The target is 5-formyltetrahydrofolate cyclo-ligase from Actinomycetes.

Target sequence: MAPAHPPAHPPAPAPGPSPAKVALRDQVLTARNRLTPAEVGAHARALAEHVLAAPEVRRAATVAAYVSVGTEPGTGLLLDALLAAGRRVVLPVLLPDGDLDWAVHTGAPGGLAPARRGLLEPTSERLGVDAVATADVVLVPGLAVSATGLRMGRGGGSYDRALGRVPLGTLTCVLLYDEETDRAVPVEPHDRPVTAAATPAGLRRFAPTGPGGPGR

Starting minibinder: MTAEERLYRLFEEAEEDPDRLPELTEEILAFIEEDGLETAFEGYEPAALNGEAYLLYKMVFEEYEARR

In silico complex, binder last:
Amino acid sequence: MAPAHPPAHPPAPAPGPSPAKVALRDQVLTARNRLTPAEVGAHARALAEHVLAAPEVRRAATVAAYVSVGTEPGTGLLLDALLAAGRRVVLPVLLPDGDLDWAVHTGAPGGLAPARRGLLEPTSERLGVDAVATADVVLVPGLAVSATGLRMGRGGGSYDRALGRVPLGTLTCVLLYDEETDRAVPVEPHDRPVTAAATPAGLRRFAPTGPGGPGR
Amino acid sequence: MTAEERLYRLFEEAEEDPDRLPELTEEILAFIEEDGLETAFEGYEPAALNGEAYLLYKMVFEEYEARR
Repeated sequence: MAPAHPPAHPPAPAPGPSPAKVALRDQVLTARNRLTPAEVGAHARALAEHVLAAPEVRRAATVAAYVSVGTEPGTGLLLDALLAAGRRVVLPVLLPDGDLDWAVHTGAPGGLAPARRGLLEPTSERLGVDAVATADVVLVPGLAVSATGLRMGRGGGSYDRALGRVPLGTLTCVLLYDEETDRAVPVEPHDRPVTAAATPAGLRRFAPTGPGGPGR
Repeated sequence: MTAEERLYRLFEEAEEDPDRLPELTEEILAFIEEDGLETAFEGYEPAALNGEAYLLYKMVFEEYEARR
């Protein structure tokens, strides 16, 4: 970046993802596809245990979470446990422009329905894109995270927008498999780091370097 | 075919055709009615389910609880 540069450059054509990002994404997805159902199940149980044990989650009134799809680490057990513990859970609704709206996960019959791109979405009243800012804990999907909390998603940018609304100091936690941490995630201008990552091995908090340290 | 194999097949069908979720729910409920809940799910790992298979699992248990 050239700091002395005048007002914004003429926009270059939007290039595709960098070769490093494509390679990392392909590597992660290939490894995920090798997991057996027994391994996926064991990982989902361990991940739920670590997340539920976190003090931030135990004291949370509202948790923003998501329903896992495809080869993602499973969230079903975690969602069920959050509701059983009396937490208010909000889940995303993908909007046509790629942003995320939110709605309450009631756990009631008919409360989830299939949606576009193989997603499951809550059927309750939409709360608005800013609703994620009210959550005490935000759980997000991803493919990798760096040693400093830079998260790599699938490339749609939806969670980067949502994370941009979340106040500093809120626990934001990406859910990953063990090998997906400490990766060389390419830095992008709009990326908002997460404050934690949870894997089957445990929950790790990234060290803050300024105001907004741990806790509420 | 074992109960585990039959359930995994039906869950795969849910991933392939989500429009069949109500029909698949009734198929699994019929299996539970015939064999009993514990037998119908013996050997099965529900924590491995994502996407439409997870939704089918939830629909079955929601309806099972509603019928009790």

Every structure and verdict here reflects a model's prediction of the interface, with nothing measured in a lab.

## Step 1

E12A, A47S and A48G are evaluated together, and the predicted call is favorable. Binder S47 keeps alanine's contacts with target G41, R45 and L77. A48 rests against target P37 and V40, whereas G48 only grazes the surface, and position 12 has no stable contact either way. The contacts don't explain the gain, but this trio becomes the baseline.

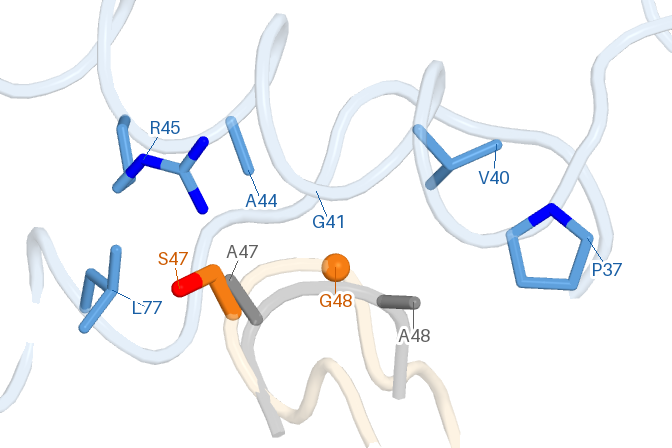
A47S and A48G near target P37, V40, G41 and R45, with old side chains gray, new ones orange and target residues blue. Each close-up shows one of several predicted models, with close polar atoms joined by dashes; the text goes by what most predictions agree on, which may be fewer bonds.

## Step 2

In mutant S47Q/G48L/N50L, predicted binding is greatly diminished, and the model cannot place the binder reliably. Binder N50 hydrogen-bonds to target S68 and the backbone of G70 and E72, which a leucine side chain cannot do. Extra bulk at 47 and 48 may also crowd the loop. The baseline stays.

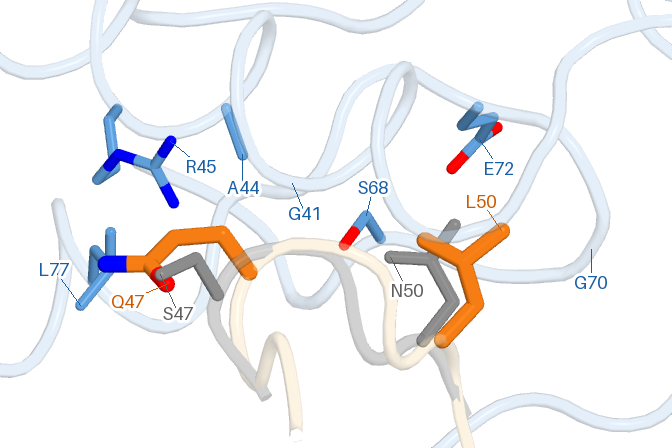
N50L and S47Q laid onto the earlier pose, near target G41, R45, S68, G70 and E72.

## Step 3

Model output for G48M with L55A: severely impaired binding, with no dependable pose, so both are dropped. Binder L55, on helix 4, sits against target L112, P114 and L120. Alanine probably covers too little of this hydrophobic patch, though methionine at 48 could share the blame.

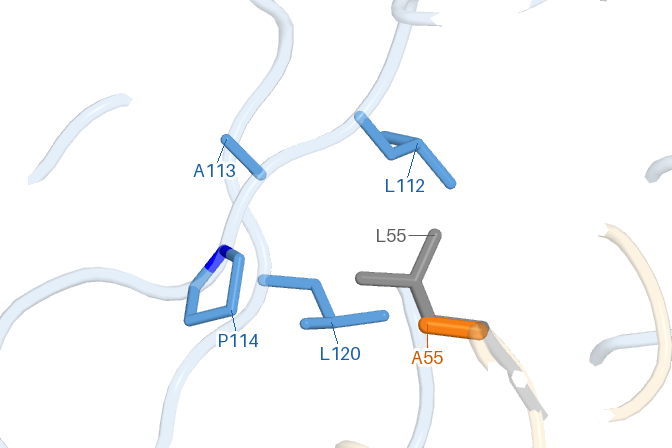
L55A laid onto the earlier pose, beside target L112, A113, P114 and L120.

## Step 4

Introducing K58R and E62L sharply lowers predicted affinity, and neither is kept. In the baseline, K58 forms a salt bridge with target D80 and E62 leans on target P109. The variant's placement is uncertain. Arginine keeps the charge, so its shape, the leucine at 62, or both may be responsible.

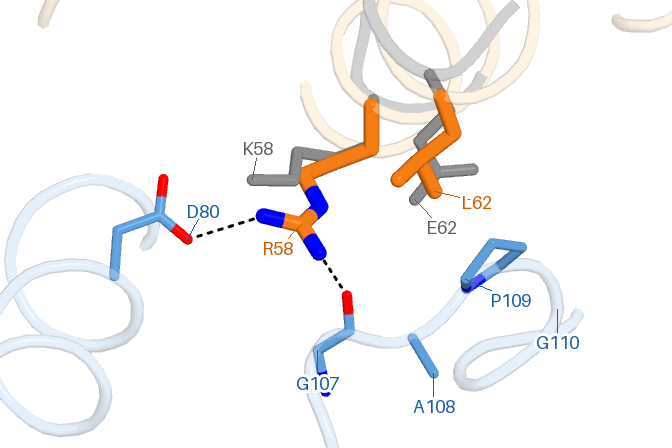
K58R and E62L near target D80, A108 and P109.

## Step 5

With P18V, G51M and L55I, binding drops steeply, per the model, and the baseline stands. No clear pose emerges. Binder G51 makes a backbone-to-backbone hydrogen bond with target S68, a close approach that may leave no room for methionine. Isoleucine's branching at 55 could also matter, as could losing P18, which brushes target P114.

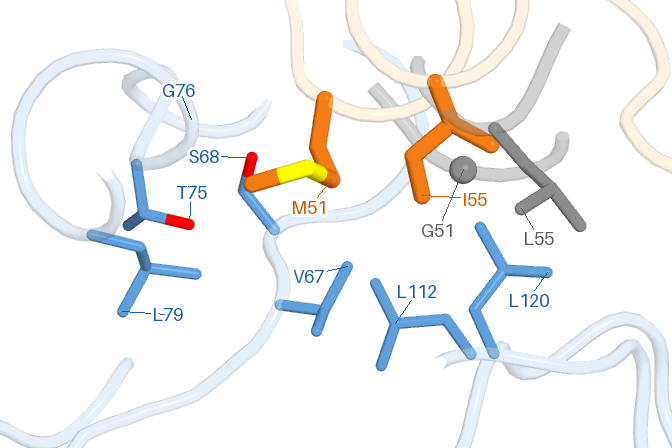
G51M and L55I near target V67, S68, L112 and L120.

## Step 6

The pair E15K and E52P is predicted to far outperform the baseline, and both carry forward. Binder position 15 makes no lasting contact, and P52, like E52, only skims the target. Nearby, binder Y54 and K58 gain contact with target A108, and L55 with target P109, while Y54 leaves target V67. Proline may steady the start of helix 4 and adjust its seating, but neither change is tested alone.

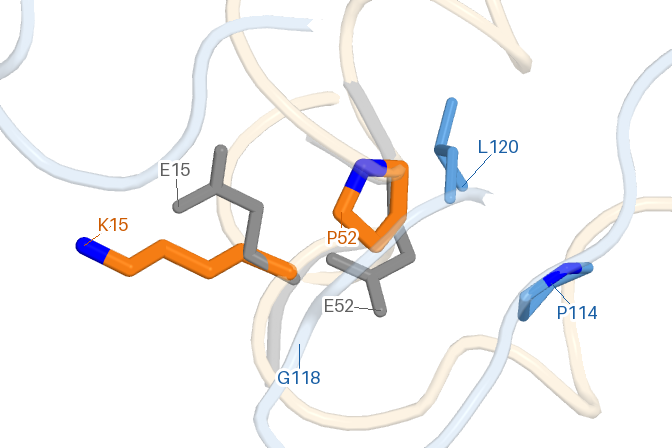
E52P and E15K, shown with target P114, G118 and L120.

## Step 7

Y8A, S47F and N50S are assessed together, and the computed call is unfavorable, so none is kept. Binder position 8 loses its contact with target P37. F47 picks up that proline but gives up target G41 and the hydrogen bond S47 now makes to target R45. S50 still bonds to target S68 but seems too short to reach the G70 and E72 backbone. New packing by binder E45 and P46 apparently fails to compensate.

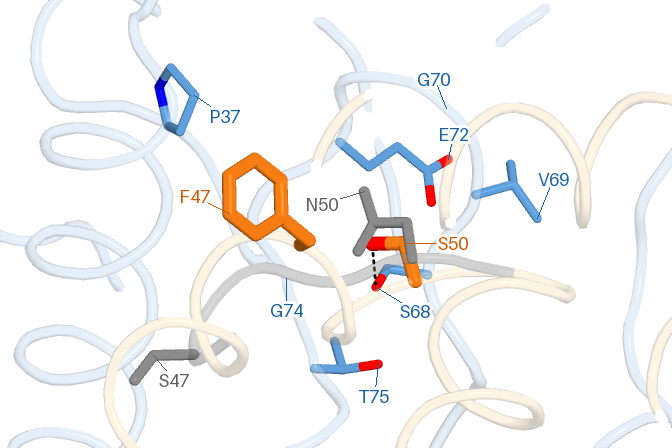
N50S and S47F near target P37, S68, V69, G70 and E72.

## Step 8

In mutant E45K, modelled binding is greatly diminished, leaving no trustworthy pose. Binder E45 forms a salt bridge with target R45. Lysine would put two positive charges together, likely turning attraction into repulsion. The glutamate stays.

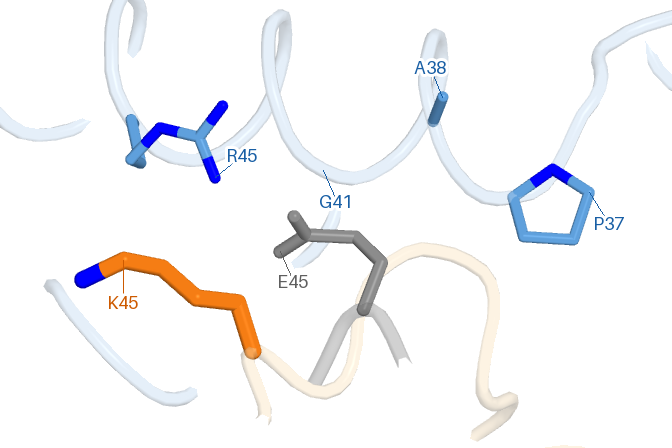
E45K laid onto the earlier pose, near target P37, G41 and R45.

## Step 9

Model output for E13R: improved binding, making this the new baseline. Neither glutamate nor arginine at this helix 1 position holds a contact with the target, so the contacts offer no explanation. A less negative overall charge on the binder is one possibility.

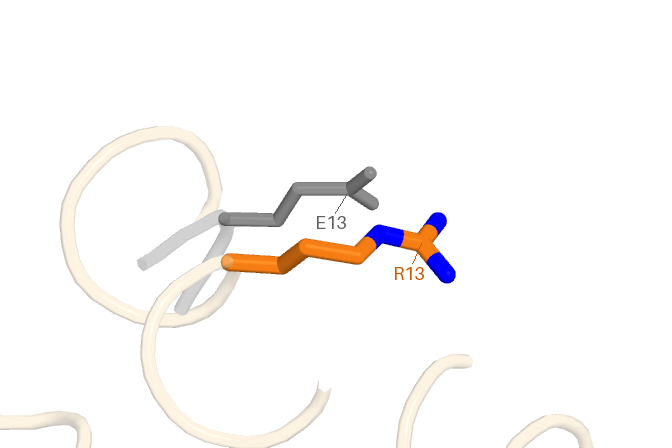
E13R, with no target residue close enough to draw.

## Step 10

Introducing Y8M, P18L and L21S greatly lowers expected affinity, and the set is discarded. Binder M8 and L18 keep their predecessors' contacts with target P37 and P114 respectively, while position 21 loses a faint touch on P114. Elsewhere, binder Y54 loses target A108, and L55 loses target P109 and L112. The changes may disturb how the rest of the binder supports helix 4.

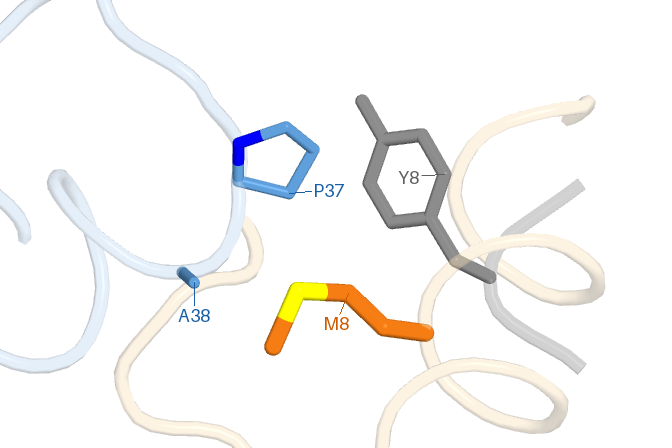
Y8M beside target P37 and A38.

## Step 11

With G48M, L55G and E62M, binding falls sharply, per the model, and all are dropped. The variant has no reliable placement. By now binder L55 touches target P109, L112, A113, P114 and L120. Glycine removes that side chain and tends to loosen helices, although the two methionines may contribute too.

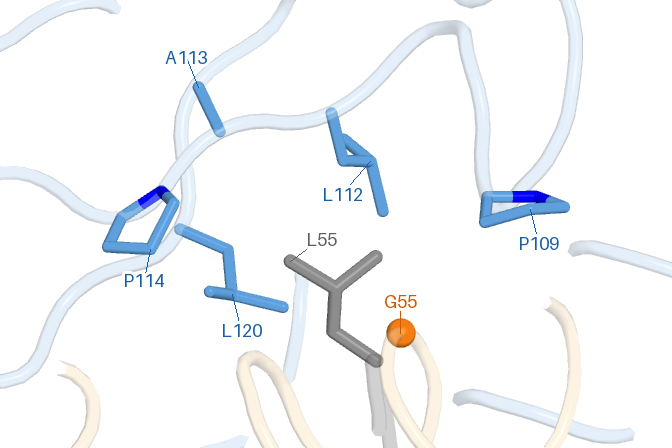
L55G laid onto the earlier pose, facing target P109, L112, A113, P114 and L120.

## Step 12

The pair G51L and L55P is predicted to fall far short of the baseline, which stays. With no credible pose, the reasons are inferred: leucine could obstruct binder G51's backbone bond to target S68, while proline at 55 could distort helix 4 and sacrifice hydrophobic packing.

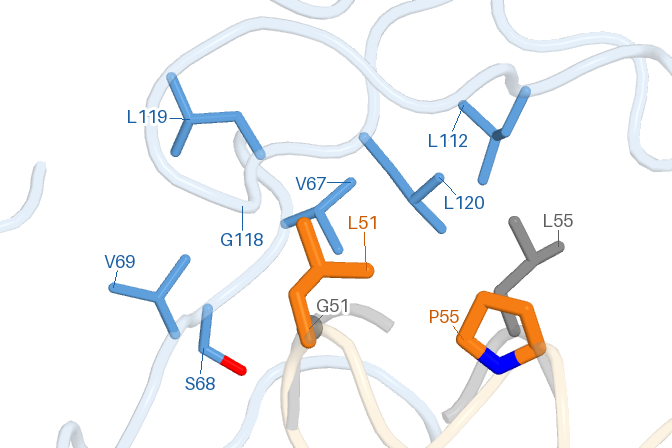
G51L and L55P near target V67, S68, L112 and L120.

## Step 13

K58M is evaluated alone, and the predicted call is strongly unfavorable, with the binding pose unresolved. Binder K58 pairs with target D80 and lies against A108 and P109. Methionine offers similar length without the charge, which points to the salt bridge as the important loss. Lysine is retained.

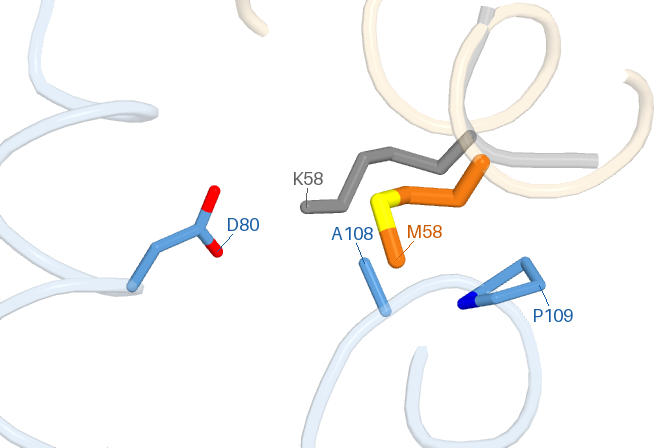
K58M laid onto the earlier pose, near target D80, A108 and P109.

## Step 14

In mutant K58G, computed binding is greatly diminished, and the model settles on no pose. Glycine supplies neither a charge for target D80 nor a side chain to meet A108 and P109, and it may weaken the helix. The baseline is unchanged.

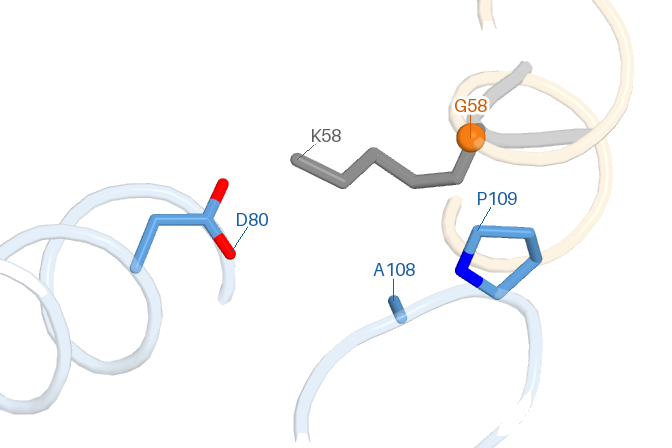
K58G laid onto the earlier pose, beside target D80, A108 and P109.

## Step 15

Model output for E62Q: essentially unaltered binding, so the baseline keeps E62. The similarly shaped glutamine still rests on target P109, although binder L55 loses target A113. The charge at 62 appears dispensable.

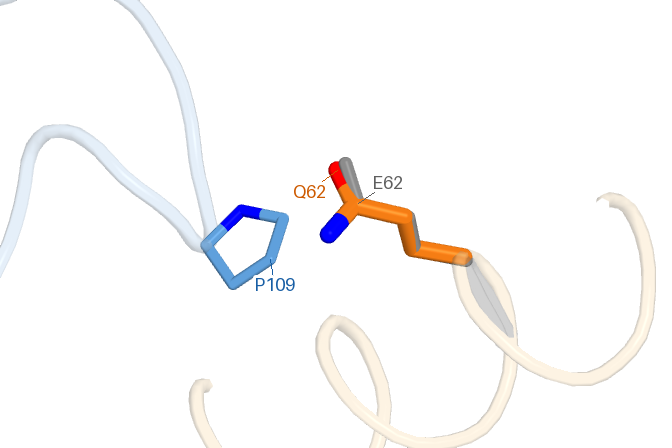
E62Q next to target P109.

## Step 16

Introducing Y54R drastically lowers predicted affinity and leaves the pose in doubt, so tyrosine stays. Binder Y54 nestles against target V67, G76 and A108 and hydrogen-bonds to D80. Arginine could in principle pair with that aspartate, but probably cannot replace the ring's fit.

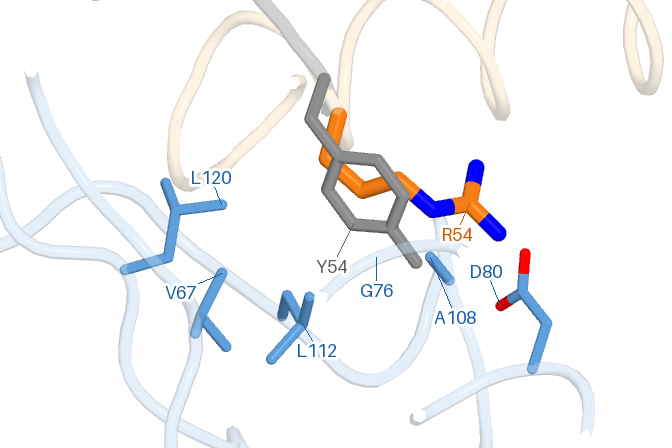
Y54R laid onto the earlier pose, near target V67, G76, D80 and A108.

## What the predictions favor

The best design overall comes from step 9 and carries E12A, E13R, E15K, A47S, A48G and E52P. It is predicted to bind far better than the start, with a confidently modelled interface.

Final sequence: MTAEERLYRLFARAKEDPDRLPELTEEILAFIEEDGLETAFEGYEPSGLNGPAYLLYKMVFEEYEARR

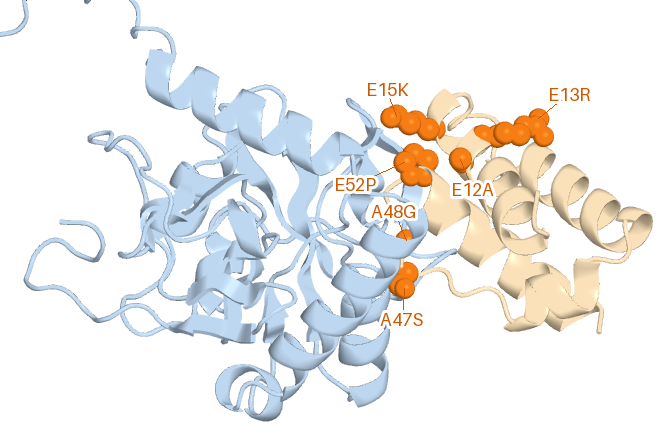
The final complex, with the target pale blue, the binder pale orange and side chains that differ from the start as orange spheres.

On the binder's helix 4, the predictions favor tyrosine at 54 and lysine at 58, both engaging target D80, and single changes support each. Leucine at 55 suits the hydrophobic patch around target L112, P114 and L120, though it is only ever replaced alongside other changes. Position 62 accepts glutamate or glutamine against target P109.

In the preceding loop, they favor an acid at binder position 45, opposite target R45. Grouped changes also suggest small residues at 47 and 48, asparagine at 50 to bond with the target's S68 to E72 loop, and glycine at 51. Outside the main contacts, arginine at 13 helps, as does proline at 52 together with lysine at 15.

The predictions argue against reversing the charge at 45, neutralizing 58 or swapping the ring at 54 for arginine. Less certainly, they discourage crowding the loop, shrinking L55 or altering positions 8, 18 and 21 together.